# Mutating a nanobody against acylphosphatase

The target is an animal acylphosphatase: MAAARRIGGGIAKELISVDFEVFGRVQGVFFRKYTKKKATELNLVGWVKNTDMNTVVGQVQGEKSNISTMKQWLKHTGSKRSHIDRCEFKNENKITSLTFASFDIVK

The starting nanobody, numbered sequentially along its chain: QVQLQESGGGLVQAGGSLRLSCATSTHLSNLYRVAWFRQAPGKEREFVAVLLLDSGYTDYANSVKNRFTISRDNAKNTVYLQMNSLKPEDTAVYYCAAELKGYSFGEGGTLKNWGQGTQVTVSS

Computed backbone of the complex, before any changes:
Amino acid sequence: MAAARRIGGGIAKELISVDFEVFGRVQGVFFRKYTKKKATELNLVGWVKNTDMNTVVGQVQGEKSNISTMKQWLKHTGSKRSHIDRCEFKNENKITSLTFASFDIVK
Amino acid sequence: QVQLQESGGGLVQAGGSLRLSCATSTHLSNLYRVAWFRQAPGKEREFVAVLLLDSGYTDYANSVKNRFTISRDNAKNTVYLQMNSLKPEDTAVYYCAAELKGYSFGEGGTLKNWGQGTQVTVSS
Repeated sequence: MAAARRIGGGIAKELISVDFEVFGRVQGVFFRKYTKKKATELNLVGWVKNTDMNTVVGQVQGEKSNISTMKQWLKHTGSKRSHIDRCEFKNENKITSLTFASFDIVK
Repeated sequence: QVQLQESGGGLVQAGGSLRLSCATSTHLSNLYRVAWFRQAPGKEREFVAVLLLDSGYTDYANSVKNRFTISRDNAKNTVYLQMNSLKPEDTAVYYCAAELKGYSFGEGGTLKNWGQGTQVTVSS
């Protein structure tokens, strides 16, 4: 379940936003489709796209423990036909509310 | 802003080698990455190679893997592309491009700082 957008008097959950870039054989192997599937299963929101440098970039937001799981998937698992050489994370921050409604593939 | 200047292009026979240079107006430690792209007449610009400056990670397009090597010289603020076993299909204008540290991936990974290019022509 997505966390509440407003957490007024007490915060039971910690929400995290993090950007990512994945290097390797990650385009043309359904990587974005499986990223969306995994993020959705983990109740995470954000976006993912291909770059002109043969990488995949995006942003993911949600509950801290699910973000940790997503980061491990992006670093080590990916789609079945992919090969992940490296994953970089940037702008990892605590946030007070989600800024996307779903996780989507963007062009 | 980072200014980039390519050099080292020229005419070479198939099987030959060239080394391209990309001189930057800033210390390489200020850059997240430097990449090489190329564009043949009438074709879209295509990725060739990338170097992440802090980690030393490199990646290459499949068409140039094992023939091209990207490298750096920090003292000269310069990134190189060593091109070996050149083929006529490598004929293009070669561009270097750079991304400064501190930028978000939210721009879709698009590089904003580009050189003017250097021509490489490989004769058969």

All structures and outcomes here were predicted by a computer model, and none has been checked by experiment.

## 1. S55G + Y57R + S104D

In the binder's CDR2, Ser55 grazed target Arg86, while Tyr57 lay against target Phe23, Asp85 and Arg86 and hydrogen-bonded to Asp85. Ser104 in CDR3 hydrogen-bonded to target Asp19. With all three replaced, the variant was far inferior to the starting design by the score.

The model could not place it reliably. Losing the tyrosine ring or bringing an acid near Asp19 could have hurt, but the effects were not separable.

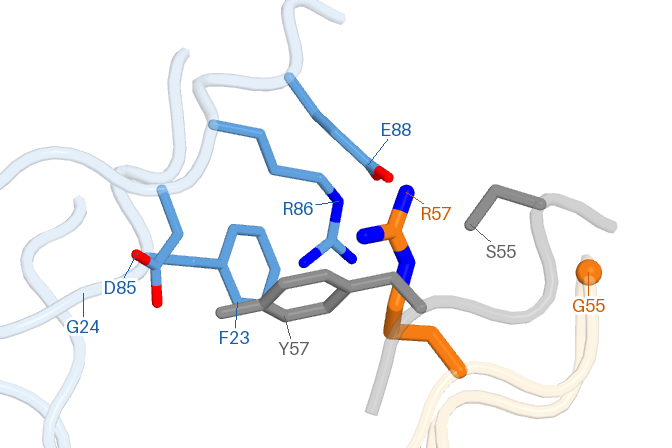
Y57R and S55G near target Phe23, Asp85 and Arg86, with old side chains gray, new ones orange and target residues blue. Here and below, any dashes link polar atoms that lie close in one sampled model; the discussion ignores those that don't recur across predictions.

## 2. Y32L + D59T + Y103F

Binder Tyr32 in CDR1 rested on target Lys90, to which Tyr103 in CDR3 made a backbone hydrogen bond. Asp59 in CDR2 sat near the like-charged target Asp85. The score rated this variant inferior.

Leu32 only brushed Lys90, Phe103 only brushed target Asn91, and Thr59 had no lasting contact. Binder Glu99 also lost its salt bridge to Lys90. The looser hold around that lysine may have outweighed any relief of charge repulsion.

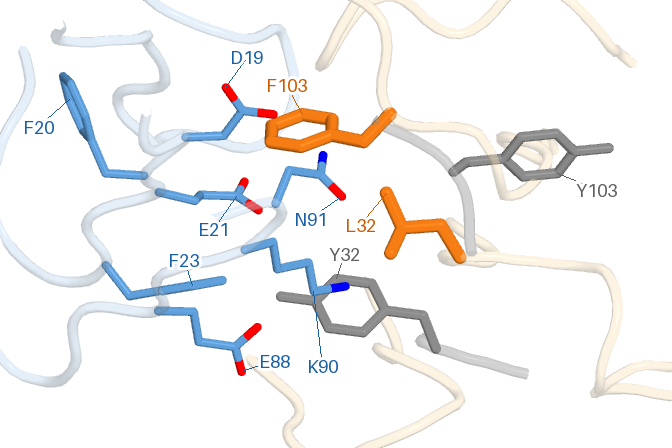
Y32L and Y103F, with target residues including Glu21, Glu88, Lys90 and Asn91.

## 3. L52Y + E99L + F105V

Binder Leu52 in CDR2 touched target Phe23 and Glu88. In CDR3, Glu99 paired with target Lys90, and Phe105 covered target Asp19, Phe20, Glu21 and Lys90. Mutating them together gave a far inferior score.

No dependable binding geometry emerged. Crowding at position 52, the lost charge and the smaller side chain at 105 were all possible causes.

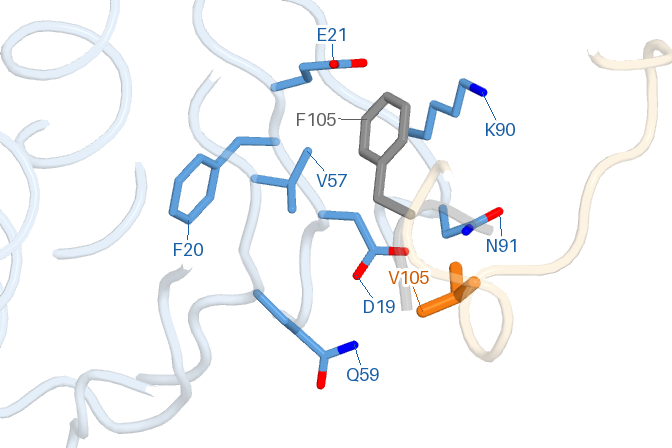
F105V overlaid on the earlier design's pose, near target Asp19, Phe20, Glu21 and Lys90.

## 4. S55D

Binder Ser55, in slight contact with target Arg86, became an acid. The score was essentially unchanged.

Asp55 formed a salt bridge with Arg86, while the one between binder Glu99 and target Lys90 disappeared. Surface charge pairs often add little, because both partners must give up favorable contacts with water.

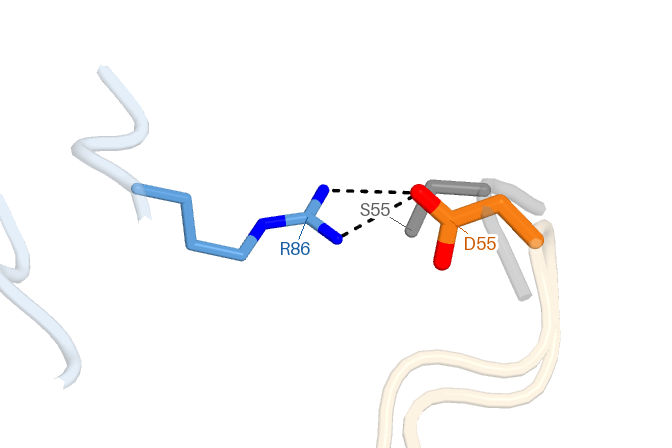
S55D beside target Arg86.

## 5. L52G

This mutation removed the binder side chain lying against target Phe23 and Glu88. By the score, the variant was far inferior.

Its position on the target became uncertain. Glycine probably left Phe23 without a hydrophobic partner at this spot, and may also have loosened CDR2.

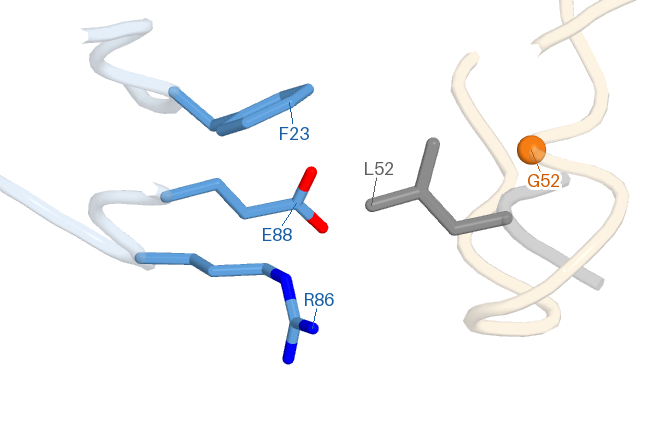
L52G with target Phe23, Arg86 and Glu88.

## 6. Y103S + G109D + K112R

In the binder's CDR3, Tyr103 bonded to target Lys90 through the backbone, Gly109 skimmed target Thr51, Asp52, Met53 and Val57, and Lys112 had no consistent contact. The variant scored on a par with the starting design.

Ser103 kept the backbone bond, suggesting that the ring was dispensable. Asp109 just reached target Lys49, and Arg112 found no regular partner.

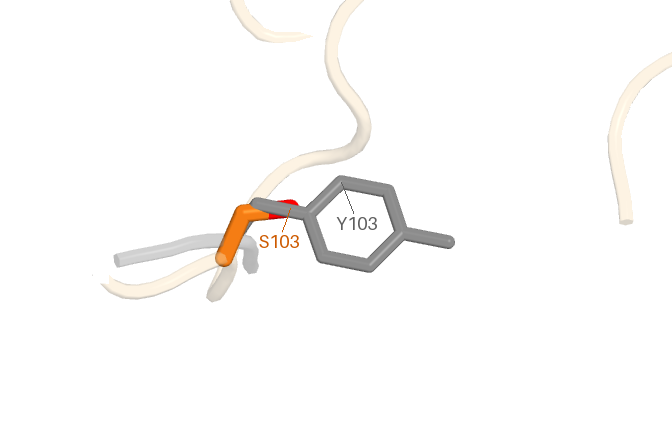
Y103S, with no target residue near enough to be drawn.

## 7. K101R

Lys101 in the binder's CDR3 made no lasting contact with the target. Exchanging it for arginine left the score about level.

Arg101 made none either, so little effect was to be expected from a swap that preserved the charge.

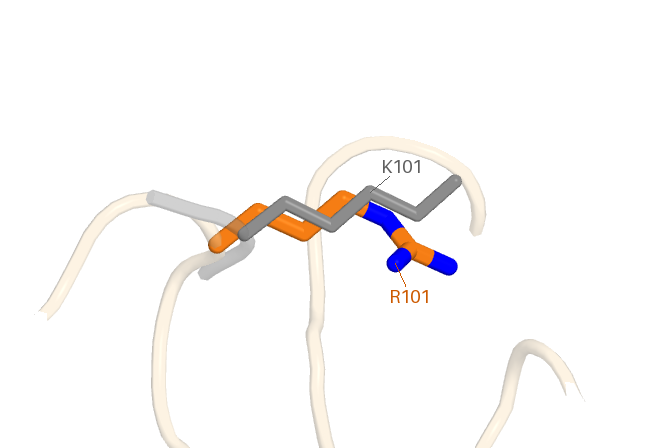
K101R, with no target residue in drawing range.

## 8. S55Q

Here binder Ser55, at the edge of target Arg86, became a longer, neutral residue. The variant was neither superior nor inferior by the score.

Gln55 lay along Arg86 and hydrogen-bonded to target Glu88. As with aspartate, added polar contacts brought no gain, perhaps because water served about as well.

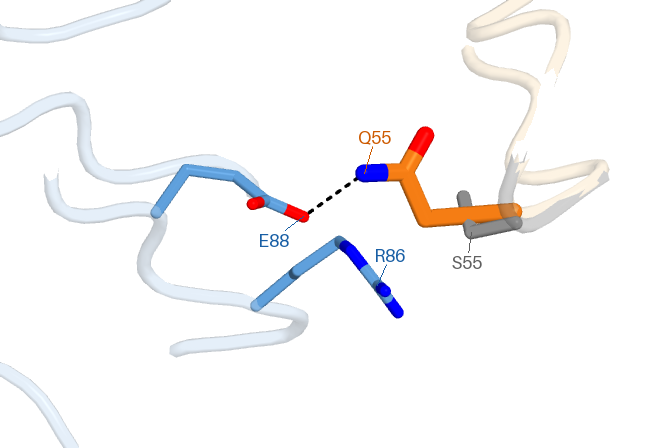
S55Q beside target Arg86 and Glu88.

## 9. F105W

Binder Phe105, which spanned target Asp19, Phe20, Glu21 and Lys90, was enlarged to tryptophan. The score hardly moved.

Trp105 covered the same residues. The patch apparently had room for a larger ring but offered it little more to grip.

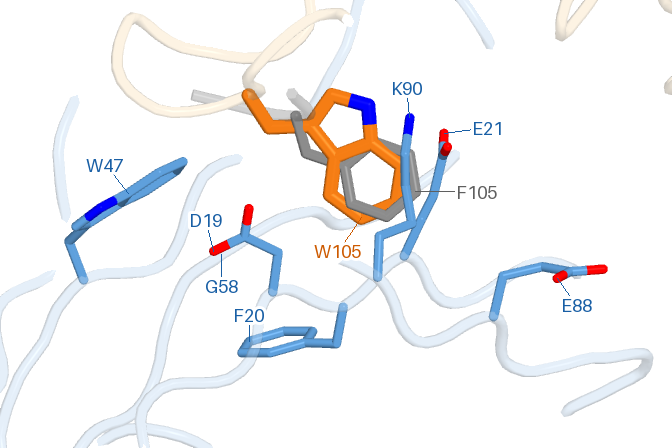
F105W among target residues including Asp19, Phe20, Glu21 and Lys90.

## 10. L52V + Y103Q + F105Y

These mutations altered binder Leu52 on target Phe23 and Glu88, Tyr103 with its backbone bond to target Lys90, and Phe105 on the patch around target Phe20. The result was comparable to the starting design by the score.

Val52 retained Phe23 but lost Glu88, Gln103 had no stable contact, and binder Glu99 no longer paired with Lys90. Tyr105 kept the ring contacts, and both it and binder Tyr32 gained hydrogen bonds to Glu88. Gains and losses may have balanced.

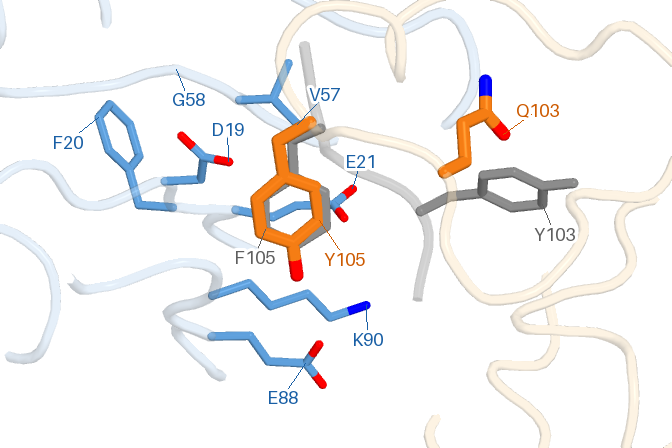
F105Y and Y103Q, with target residues including Asp19, Phe20, Glu21, Glu88 and Lys90.

## 11. Y57R + D59G + G106P

Binder Tyr57 lay across target Phe23, Asp85 and Arg86, Asp59 sat close to that same aspartate, and Gly106 in CDR3 grazed target Trp47. The score judged the variant far inferior.

The model found no trustworthy arrangement. The Y57R mutation shared with variant 1 was a suspect, although proline could also have distorted CDR3.

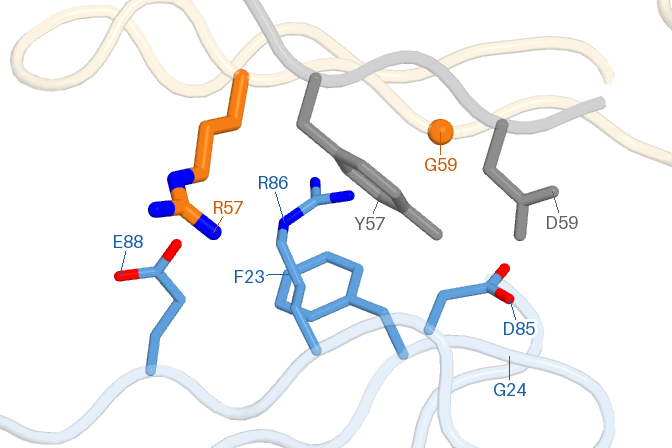
Y57R and D59G near target Phe23, Asp85 and Arg86.

## 12. Y57H

Binder Tyr57, with its contacts to target Phe23 and Arg86 and its hydrogen bond to Asp85, was mutated alone to histidine. This variant proved far inferior by the score.

It could not be positioned with confidence. Histidine is aromatic, but its smaller, more polar ring probably could not both cover Phe23 and reach Asp85.

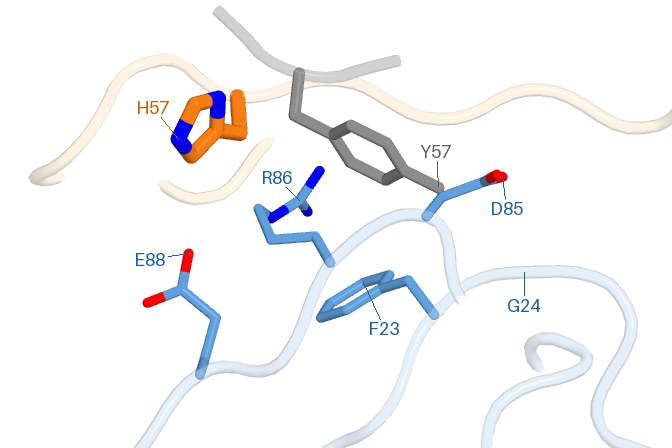
Y57H with target Phe23, Asp85 and Arg86.

## 13. S104T

Binder Ser104, hydrogen-bonded to target Asp19, gained a methyl group. The score stayed much the same.

Thr104 lost that bond and only lightly touched target Asn91, so the bond seemed to contribute little.

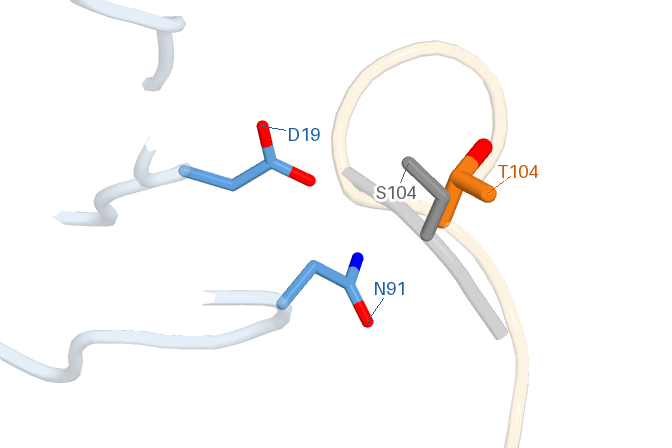
S104T near target Asp19 and Asn91.

## 14. Y57S

Serine kept a hydroxyl at binder position 57 but removed the ring that met target Phe23, Asp85 and Arg86. A far inferior score followed.

The predicted placement was unreliable. A hydroxyl so near the backbone presumably could not reach Asp85, and nothing replaced the ring's surface.

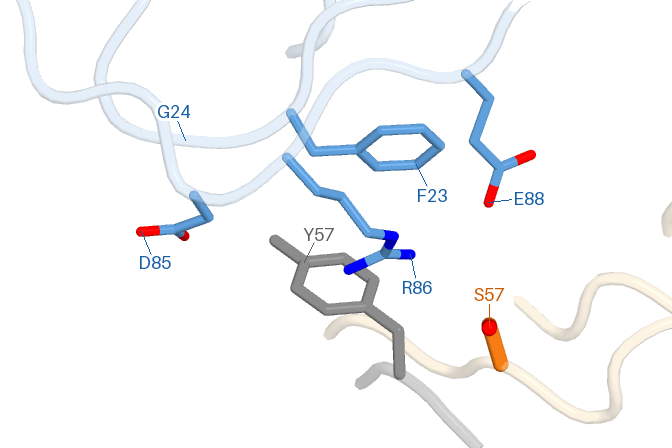
Y57S with target Phe23, Asp85 and Arg86.

## 15. G102S

Gly102 in the binder's CDR3 had no persistent target contact. With serine there, the variant was superior by the score and replaced the starting sequence as the best design so far.

Ser102 had no persistent contact either, but neighboring Lys101 gained a backbone hydrogen bond to target Lys90, while binder Glu99 lost its salt bridge. Serine is less flexible than glycine and may have steadied a useful loop shape.

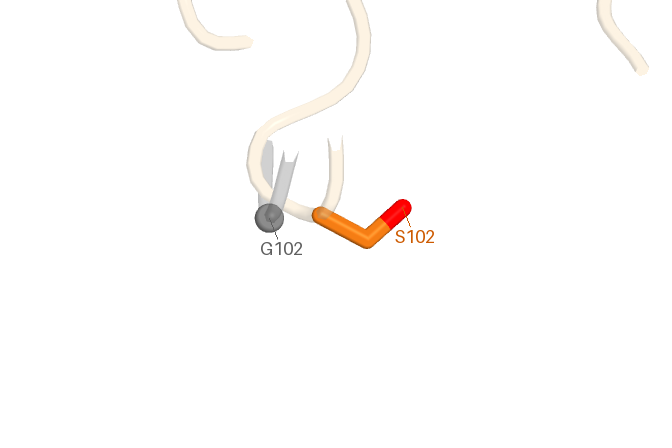
G102S, with no target residue close enough to show.

## 16. V50L + Y103S + K112R

These mutations were added to the G102S design. Binder Val50 in CDR2 and Lys112 in CDR3 lacked regular contacts, and Tyr103 made its backbone bond to target Lys90. The score found the variant superior, making it the best design so far.

Leu50 reached target Phe23, Ser103 kept the backbone bond, and Arg112 remained unengaged. Binder Glu99 regained Lys90, and Phe105 extended to target Val57. Extra hydrophobic cover on Phe23 was a plausible cause, especially as the other two mutations had appeared in the neutral variant 6, but V50L was not tested alone.

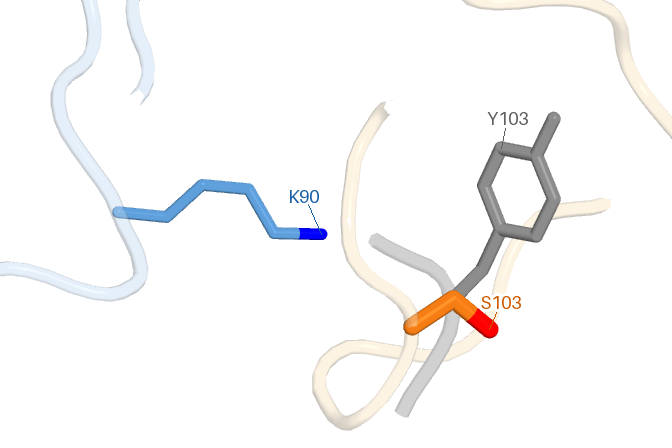
Y103S near target Lys90.

## 17. Y57I

Isoleucine replaced binder Tyr57, which still touched target Phe23 and Arg86 and bonded to Asp85. Against the best design so far, the variant was far inferior by the score.

Ile57 held only Arg86. Binder Leu50 gained contact with target Met53, and Tyr32 lost contact with target Glu88. Hydrophobic bulk alone apparently could not replace tyrosine's long, flat ring and terminal hydroxyl.

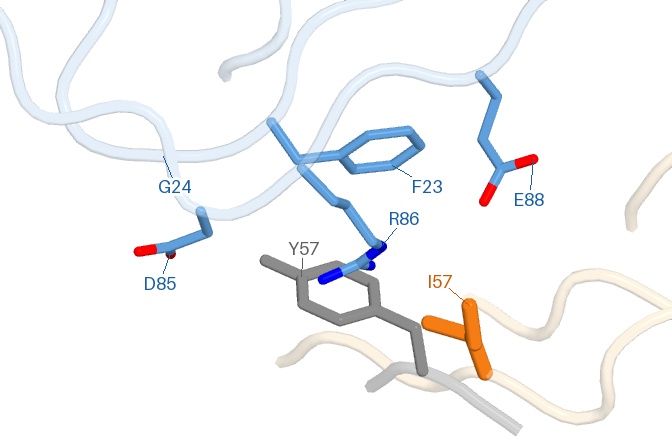
Y57I with target Phe23, Asp85 and Arg86.

## 18. G106A

Binder Gly106, in marginal contact with target Trp47, became alanine in the design from variant 16. This variant came out superior by the score and was kept.

Ala106 still only grazed Trp47, and binder Glu99 again lost its salt bridge to target Lys90. The contacts did not explain the gain, though a stiffer CDR3 might.

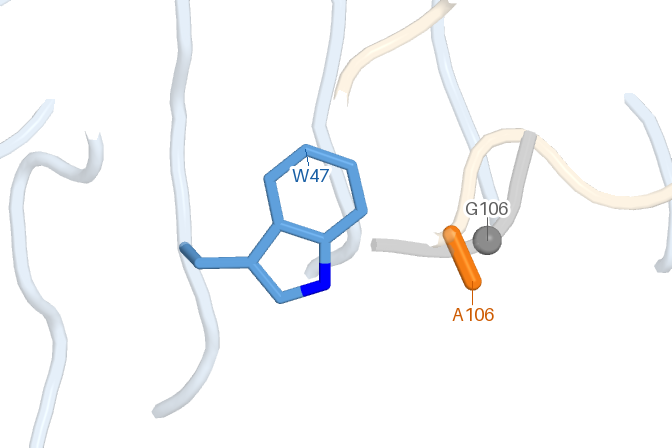
G106A beside target Trp47.

## What this target wants from a binder

The best design overall carried V50L + G102S + Y103S + G106A + K112R. It was far superior to the start by the score, with a confidently modelled interface.

Its sequence: QVQLQESGGGLVQAGGSLRLSCATSTHLSNLYRVAWFRQAPGKEREFVALLLLDSGYTDYANSVKNRFTISRDNAKNTVYLQMNSLKPEDTAVYYCAAELKSSSFAEGGTLRNWGQGTQVTVSS

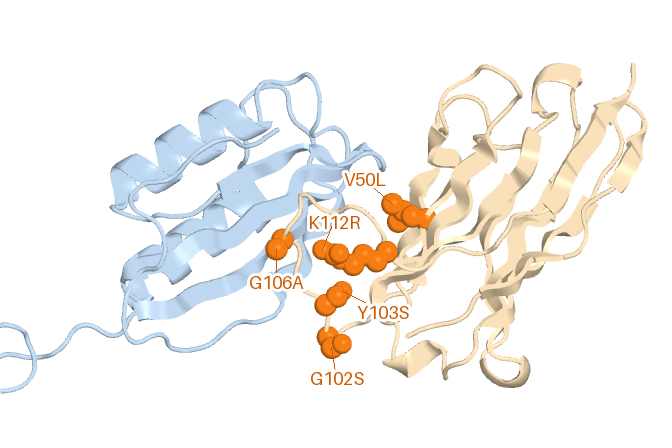
The final complex, with the target pale blue, the binder pale orange and the mutated side chains as orange spheres.

The predictions favor hydrophobic cover for target Phe23, supplied by binder Leu50, Leu52 and Tyr57. Position 57 appeared to need tyrosine, which also bonded to target Asp85. Position 52 suited an aliphatic residue, with valine tolerated in one combination. At binder position 105, phenylalanine, tyrosine and tryptophan all fitted the target strand from Asp19 to Glu21.

In the final model, binder Arg33 formed a salt bridge with target Glu21 and joined Phe37, Phe47 and Leu111 around target Met53, although these positions were never varied. Binder Tyr32 bonded to Glu21 and rested on target Glu88. Target Lys90 was held by backbone bonds from binder Lys101 and Ser103, while its salt bridge with Glu99 seemed dispensable.

The predictions also favor serine at binder position 102 and alanine at 106 over glycine, possibly because they steady CDR3. They give little reason to add polar contacts at position 55, and they argue against replacing Tyr57 or stripping the side chain from position 52.